Shaping a minibinder against ureidoglycolate hydrolase

The target is ureidoglycolate hydrolase from an unclassified Thermotoga, and the sequence used here may be one domain of the protein. Its site combines largely hydrophobic strand residues with loops that offer backbone groups and charged side chains.

Target sequence: MNTRLLTPSADIFAPFGSLIQMPSEKATVSTEFFDYWHNVCDLSSLEMKEPVVGFLRVVKREFVLNKMEKHVLSDEIFIPLTGYGVFSLCPAENDPSKEPDKITHFFIGSESAFLLRKGTWHWAPYPLTDEMRFLIIVDKATVERDIHIVEFETPVRIL

Starting design, a 92-residue minibinder: GAVELPEDLLIEVVEVLWENLENPDENDPAVVIARLTRVQERLQEAMRELREENGDGEDVQQVLRSARQILRAIARALQRVRRRERRRRRRQ

The binder's first helix lies against target residues L5, F63, L128 and L159. Its third helix runs past the target's T7, Q21, Y84, F107, E111 and D130. All structures and binding outcomes here come from computer prediction, not from measurement. Each variant is made from the best design so far and compared with it, and its substitutions are carried forward only if it ranks better.

Binder E15, in the first helix, only grazes the target's L159. What does E15I do?

Result: The variant ranks far worse, and the binder can no longer be placed reliably on the target. So faint an original contact does not explain so large a drop.

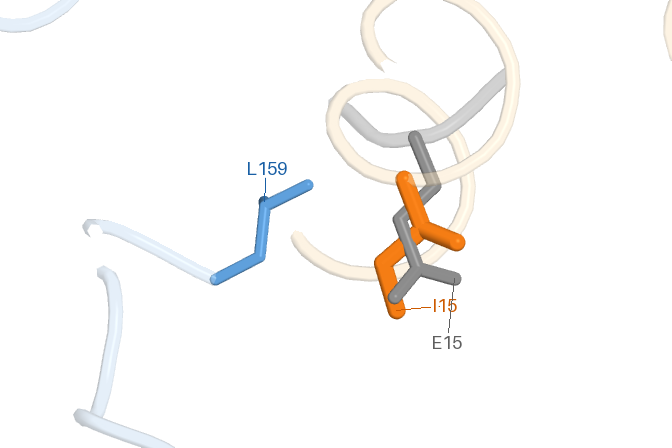
E15I beside target L159, with the old side chain in gray, the new one in orange and the target in blue. Only one of the repeated predictions is pictured each time, with dashes for its possible hydrogen bonds; the text counts only contacts that most of the models share.

Binder V14 sits against target L5, L128 and L159, while R65 in the third helix hydrogen-bonds to target Q21. How does V14I+R65H fare?

Result: It comes out behind in the prediction. I14 additionally reaches target V86 and F107, and H65 switches to target E111. However, binder E7 loses its salt bridge with target R4, and binder Q69 loses its packing against target Y84 and F107. Extra bulk at position 14 may shift the helices, though either substitution could be responsible.

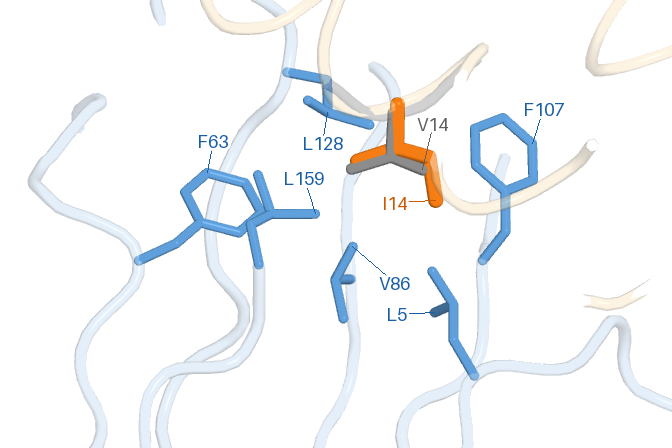
V14I among target L5, F63, V86, F107, L128 and L159.

In the third helix, binder Q62 touches target S9 and hydrogen-bonds to Q21 and the backbone of A10. Binder R80 forms a salt bridge with target D130. What follows from Q62L+R80L?

Result: The pair is expected to hurt. L62 merely rests against target Q21, and L80 finds no lasting partner. Leucine side chains can form neither hydrogen bonds nor salt bridges, which probably accounts for the loss, although the two effects cannot be separated.

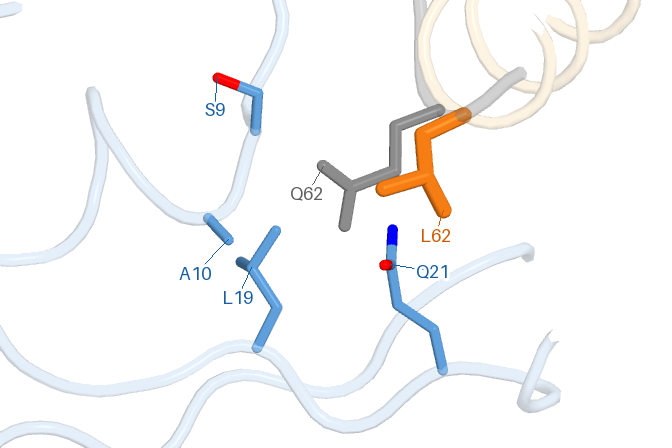
Q62L with target S9, A10, L19 and Q21.

Binder A2, in the opening loop, touches target I12. Does A2V make a difference?

Result: The variant ranks about the same. Valine meets the same isoleucine, so a little more hydrophobic surface at this edge seems to add nothing useful.

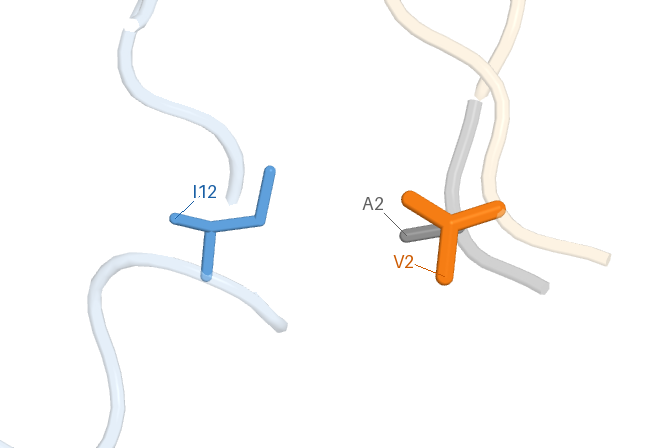
A2V next to target I12.

Binder Q69, in the third helix, lies against target Y84, F107, G109 and E111 and hydrogen-bonds to the backbone of G109, S110 and E111. How does Q69Y compare?

Result: It scores below the best design so far. Tyrosine keeps the packing and bonds to the backbone of target G83, but gives up the original hydrogen bonds. Glutamine's amide, which can both donate and accept, appears better matched to the backbone of that target loop.

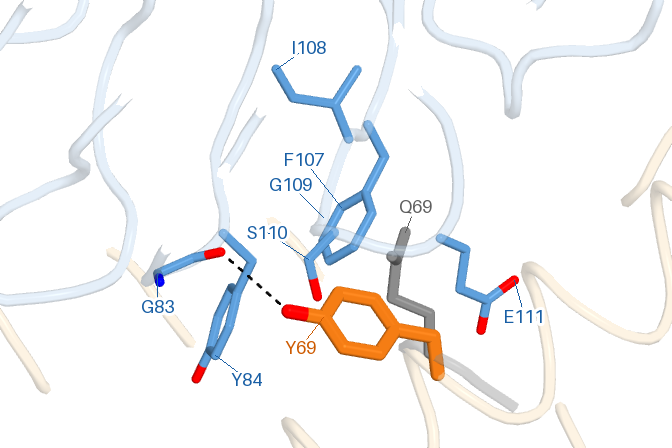
Q69Y with target G83, Y84 and the stretch from F107 to E111.

Binder L10, in the first helix, covers target L5, L6 and T7, and binder E58, in the third, hydrogen-bonds to target S24. What happens with L10T+E58L?

Result: This variant ranks worse. The shorter T10 no longer reaches target T7, L58 only brushes target S24, and the salt bridge from binder E7 to target R4 disappears. Reduced hydrophobic cover, lost polar bonds or both may be the cause.

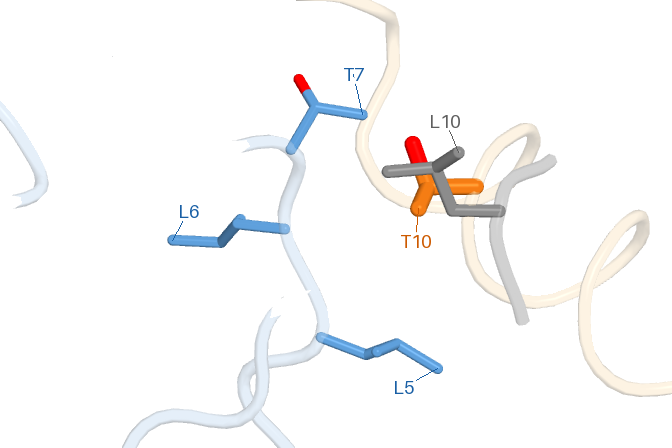
L10T alongside target L5, L6 and T7.

Binder L21, in the first helix, contacts target K60, L128, T129 and D130, and its backbone hydrogen-bonds to K60. Binder R65 bonds to target Q21. Where does L21F+R65K land?

Result: It falls far behind in the prediction. F21 loses target L128 and the backbone bond, while K65 leaves target Q21 and only skims M22 and E111. The rigid ring may fit poorly between these target loops, but the lysine could share the blame.

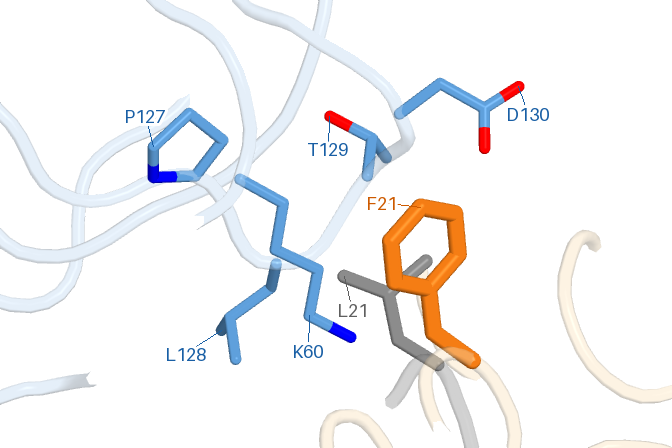
L21F with target K60 and the loop from P127 to D130.

Binder L17 leans on target L128, one helical turn from binder L21 and its contacts with target K60 and L128 to D130. What does L17F+L21V bring?

Result: It scores far below the best design so far. F17 still meets target L128, but V21 retains only packing against target K60. Binder W18, Q69 and R76 also lose contacts, which suggests that the pair disturbs the seating of both helices.

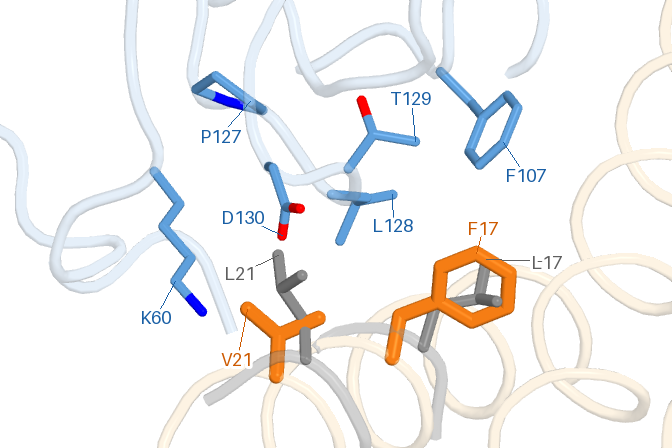
L17F+L21V near target K60, F107, L128, T129 and D130.

Binder V14 nestles among the target leucines L5, L128 and L159. How does an aromatic ring fare there, in V14F?

Result: The substitution is expected to hurt badly. F14 adds target F63 and V86, but binder W18 loses target L159, binder Q69 loses target F107, and binder R76 loses target T129. The ring probably props the surfaces apart, gaining local contacts at the expense of the wider fit.

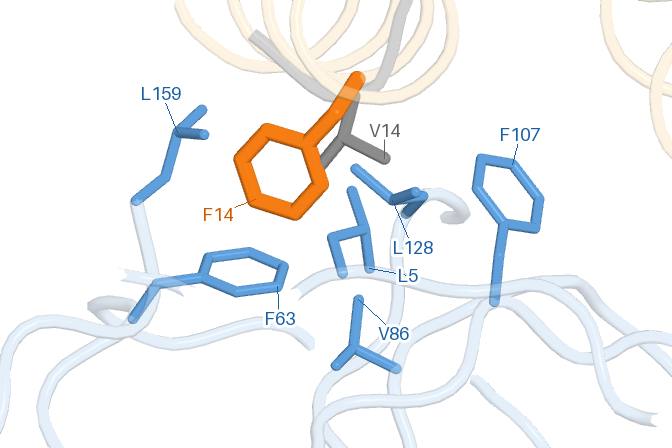
V14F among target L5, F63, V86, F107, L128 and L159.

In the third helix, binder S66 touches target T7, and binder R80 pairs with target D130. What is the effect of S66N+R80K?

Result: The variant comes out ahead in the prediction and becomes the best design so far. N66 keeps target T7, reaches P8 and hydrogen-bonds to the P8 backbone, while K80 preserves the salt bridge. The new bond is a plausible source of the gain, though neither substitution is tested alone. The gain comes even though binder E7 loses its salt bridge with target R4.

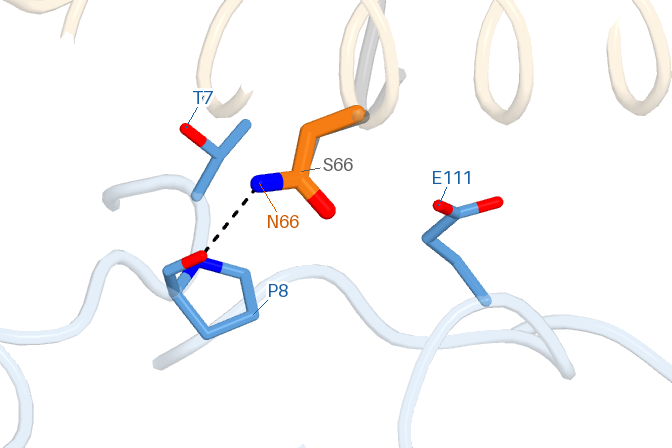
S66N with target T7, P8 and E111.

Binder E7, early in the first helix, now hydrogen-bonds to the backbone of target L5. What does E7I do?

Result: It ranks far worse, and the prediction settles on no dependable arrangement of the complex. Isoleucine's side chain cannot make that bond, so a polar anchor may have been removed.

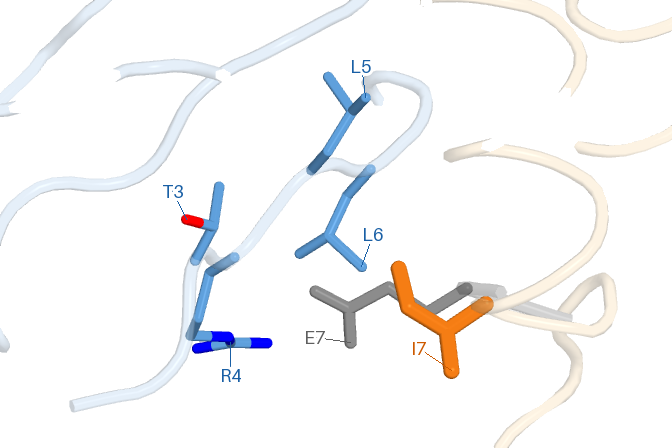
E7I, laid onto the earlier design's pose, with target T3, R4, L5 and L6.

With binder E7 bonded to the backbone of target L5, and binder L21 set against target K60 and L128 to D130, how does E7K+L21I compare?

Result: It scores far below the best design so far, with no trustworthy placement on the target. A positive charge near target R4 could be unfavorable, but a contribution from L21I cannot be excluded.

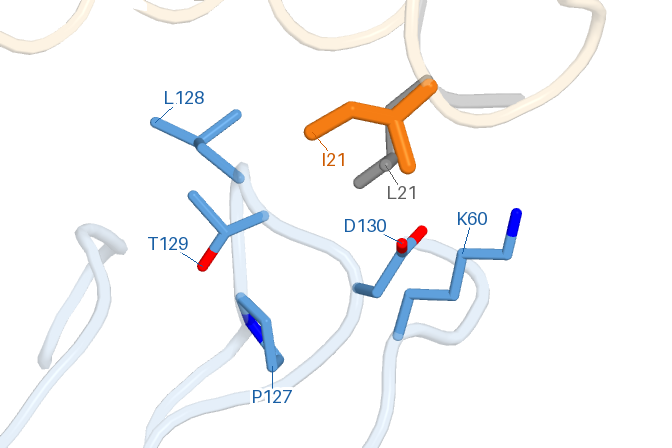
L21I, laid onto the earlier design's pose, with target K60 and P127 to D130.

Threonine has nearly the shape of valine, with a hydroxyl in place of one methyl. What happens when V14T puts it against target L5, L128 and L159?

Result: The two designs come out about level, so valine stays. T14 touches the same leucines. Taken with the isoleucine and phenylalanine variants, this suggests that size matters more here than strict hydrophobicity.

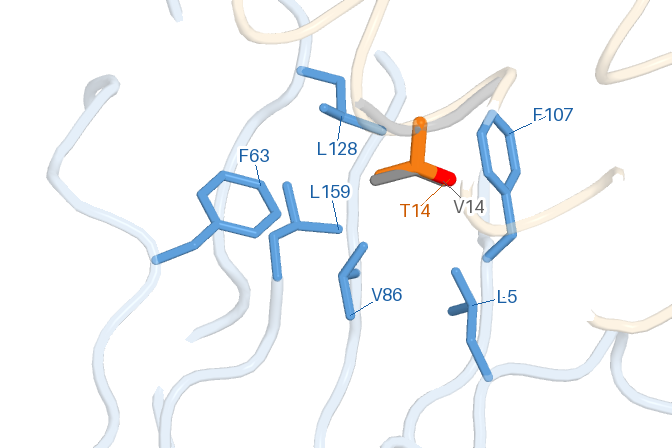
V14T among target L5, F63, V86, F107, L128 and L159.

Binder I11, in the first helix, rests on target L5. How does the charged side chain of I11R fare?

Result: It ranks better and joins S66N+R80K in the best design so far. R11 still lies against target L5 and adds hydrogen bonds to the backbone of target T3 and I158. Binder E7 also regains its salt bridge with target R4. Arginine's hydrocarbon stem seems to stand in for isoleucine while its tip reaches backbone carbonyls.

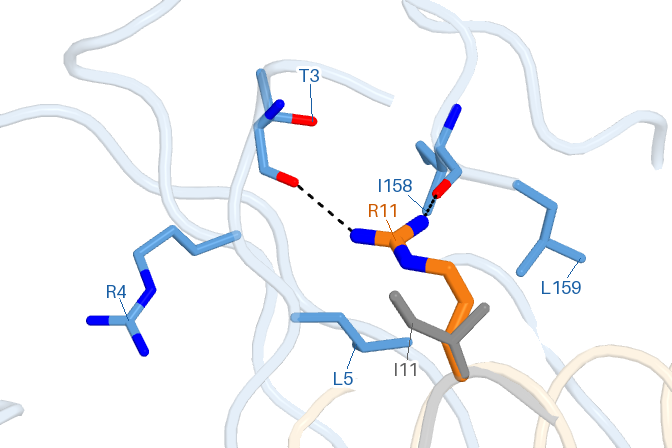
I11R with target T3, R4, L5, I158 and L159.

Binder E4, in the opening loop, touches target I12 and now forms a salt bridge with target R4. What comes of neutralizing it with E4Q?

Result: The ranking is essentially unchanged, and glutamate is retained. Q4 keeps the contact with target I12 without the salt bridge, so that charge pair appears dispensable.

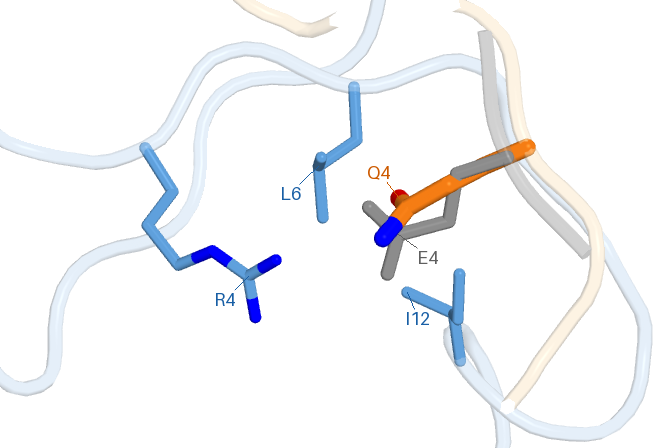
E4Q near target R4, L6 and I12.

Binder L21 still contacts target K60, L128, T129 and D130. What does L21V do by itself?

Result: It scores on a par with the best design so far and is not adopted. V21 loses target D130 but keeps the other contacts and the backbone bond to K60. This points to L17F, or the combination, as the trouble in L17F+L21V, although the surrounding design has changed since then.

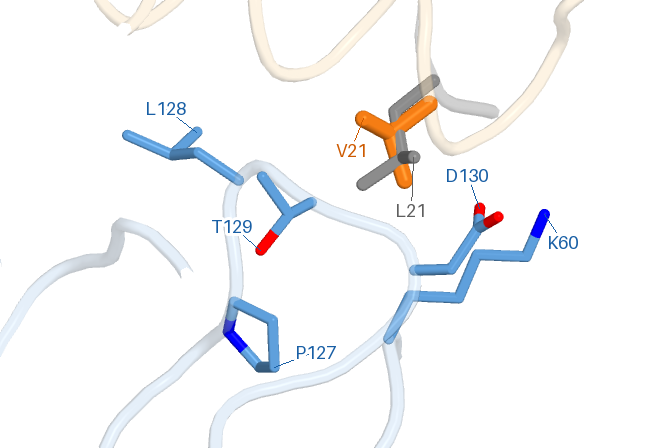
L21V with target K60 and the loop from P127 to D130.

Binder E7 now lies against target R4 and L5, with a salt bridge to the former and a hydrogen bond to the backbone of the latter. How does E7V compare?

Result: It comes out behind in the prediction. V7 makes only glancing contact with target L5 and L6. Binder E4 also loses its salt bridge, and binder R11 its packing on target L5. Glutamate probably helps hold this end of the helix against the target strand.

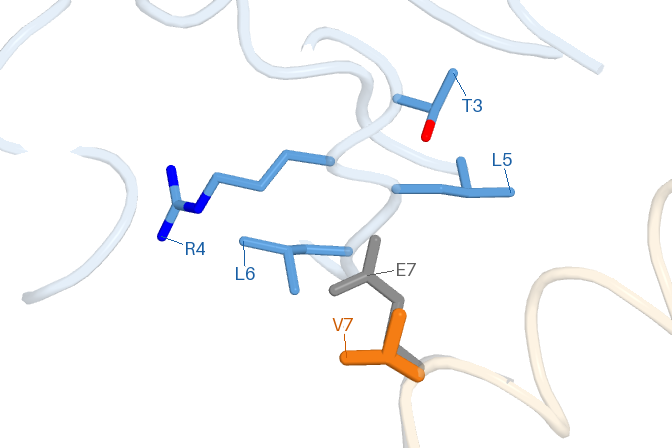
E7V beside target T3, R4, L5 and L6.

The best design overall is I11R+S66N+R80K. It ranks far better than the starting design, and its interface is predicted with confidence.

Final sequence: GAVELPEDLLREVVEVLWENLENPDENDPAVVIARLTRVQERLQEAMRELREENGDGEDVQQVLRNARQILRAIARALQKVRRRERRRRRRQ

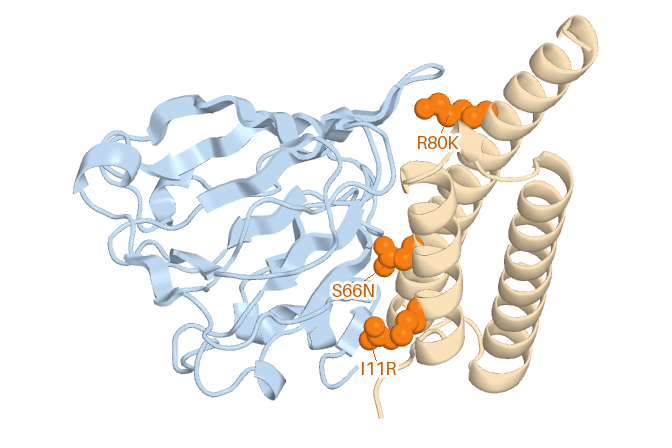
The whole final complex, with the target in pale blue, the binder in pale orange and the side chains that differ from the start as orange spheres.

Against this target, the predictions favor a snug hydrophobic center bordered by polar side chains that reach the target's backbone. Binder L10, V14, L17, W18 and L21 cover the patch around target L5, F63, L128 and L159. Position 14 suits a small residue, valine or threonine, and position 21 accepts leucine or valine. On the same helix, the preferences are glutamate at 7, arginine at 11 and, for reasons the contacts leave unclear, glutamate over isoleucine at 15.

On the binder's third helix, the predictions favor amides at Q62, N66 and Q69, all bonded to target backbone. I70 and A73 cover target F107 and Y84, while positive residues at 65, 72 and 80 pair with target E111 and D130. The evidence for 62, 65, 66 and 80 comes from paired substitutions, and that for 18, 70, 72 and 73 from modelled contacts alone. The predictions discourage aromatic rings at 14 and 69, and possibly at 17 and 21, as well as trading polar anchors for hydrophobic residues. Added contacts at one position are not expected to help if they unseat the rest of the interface.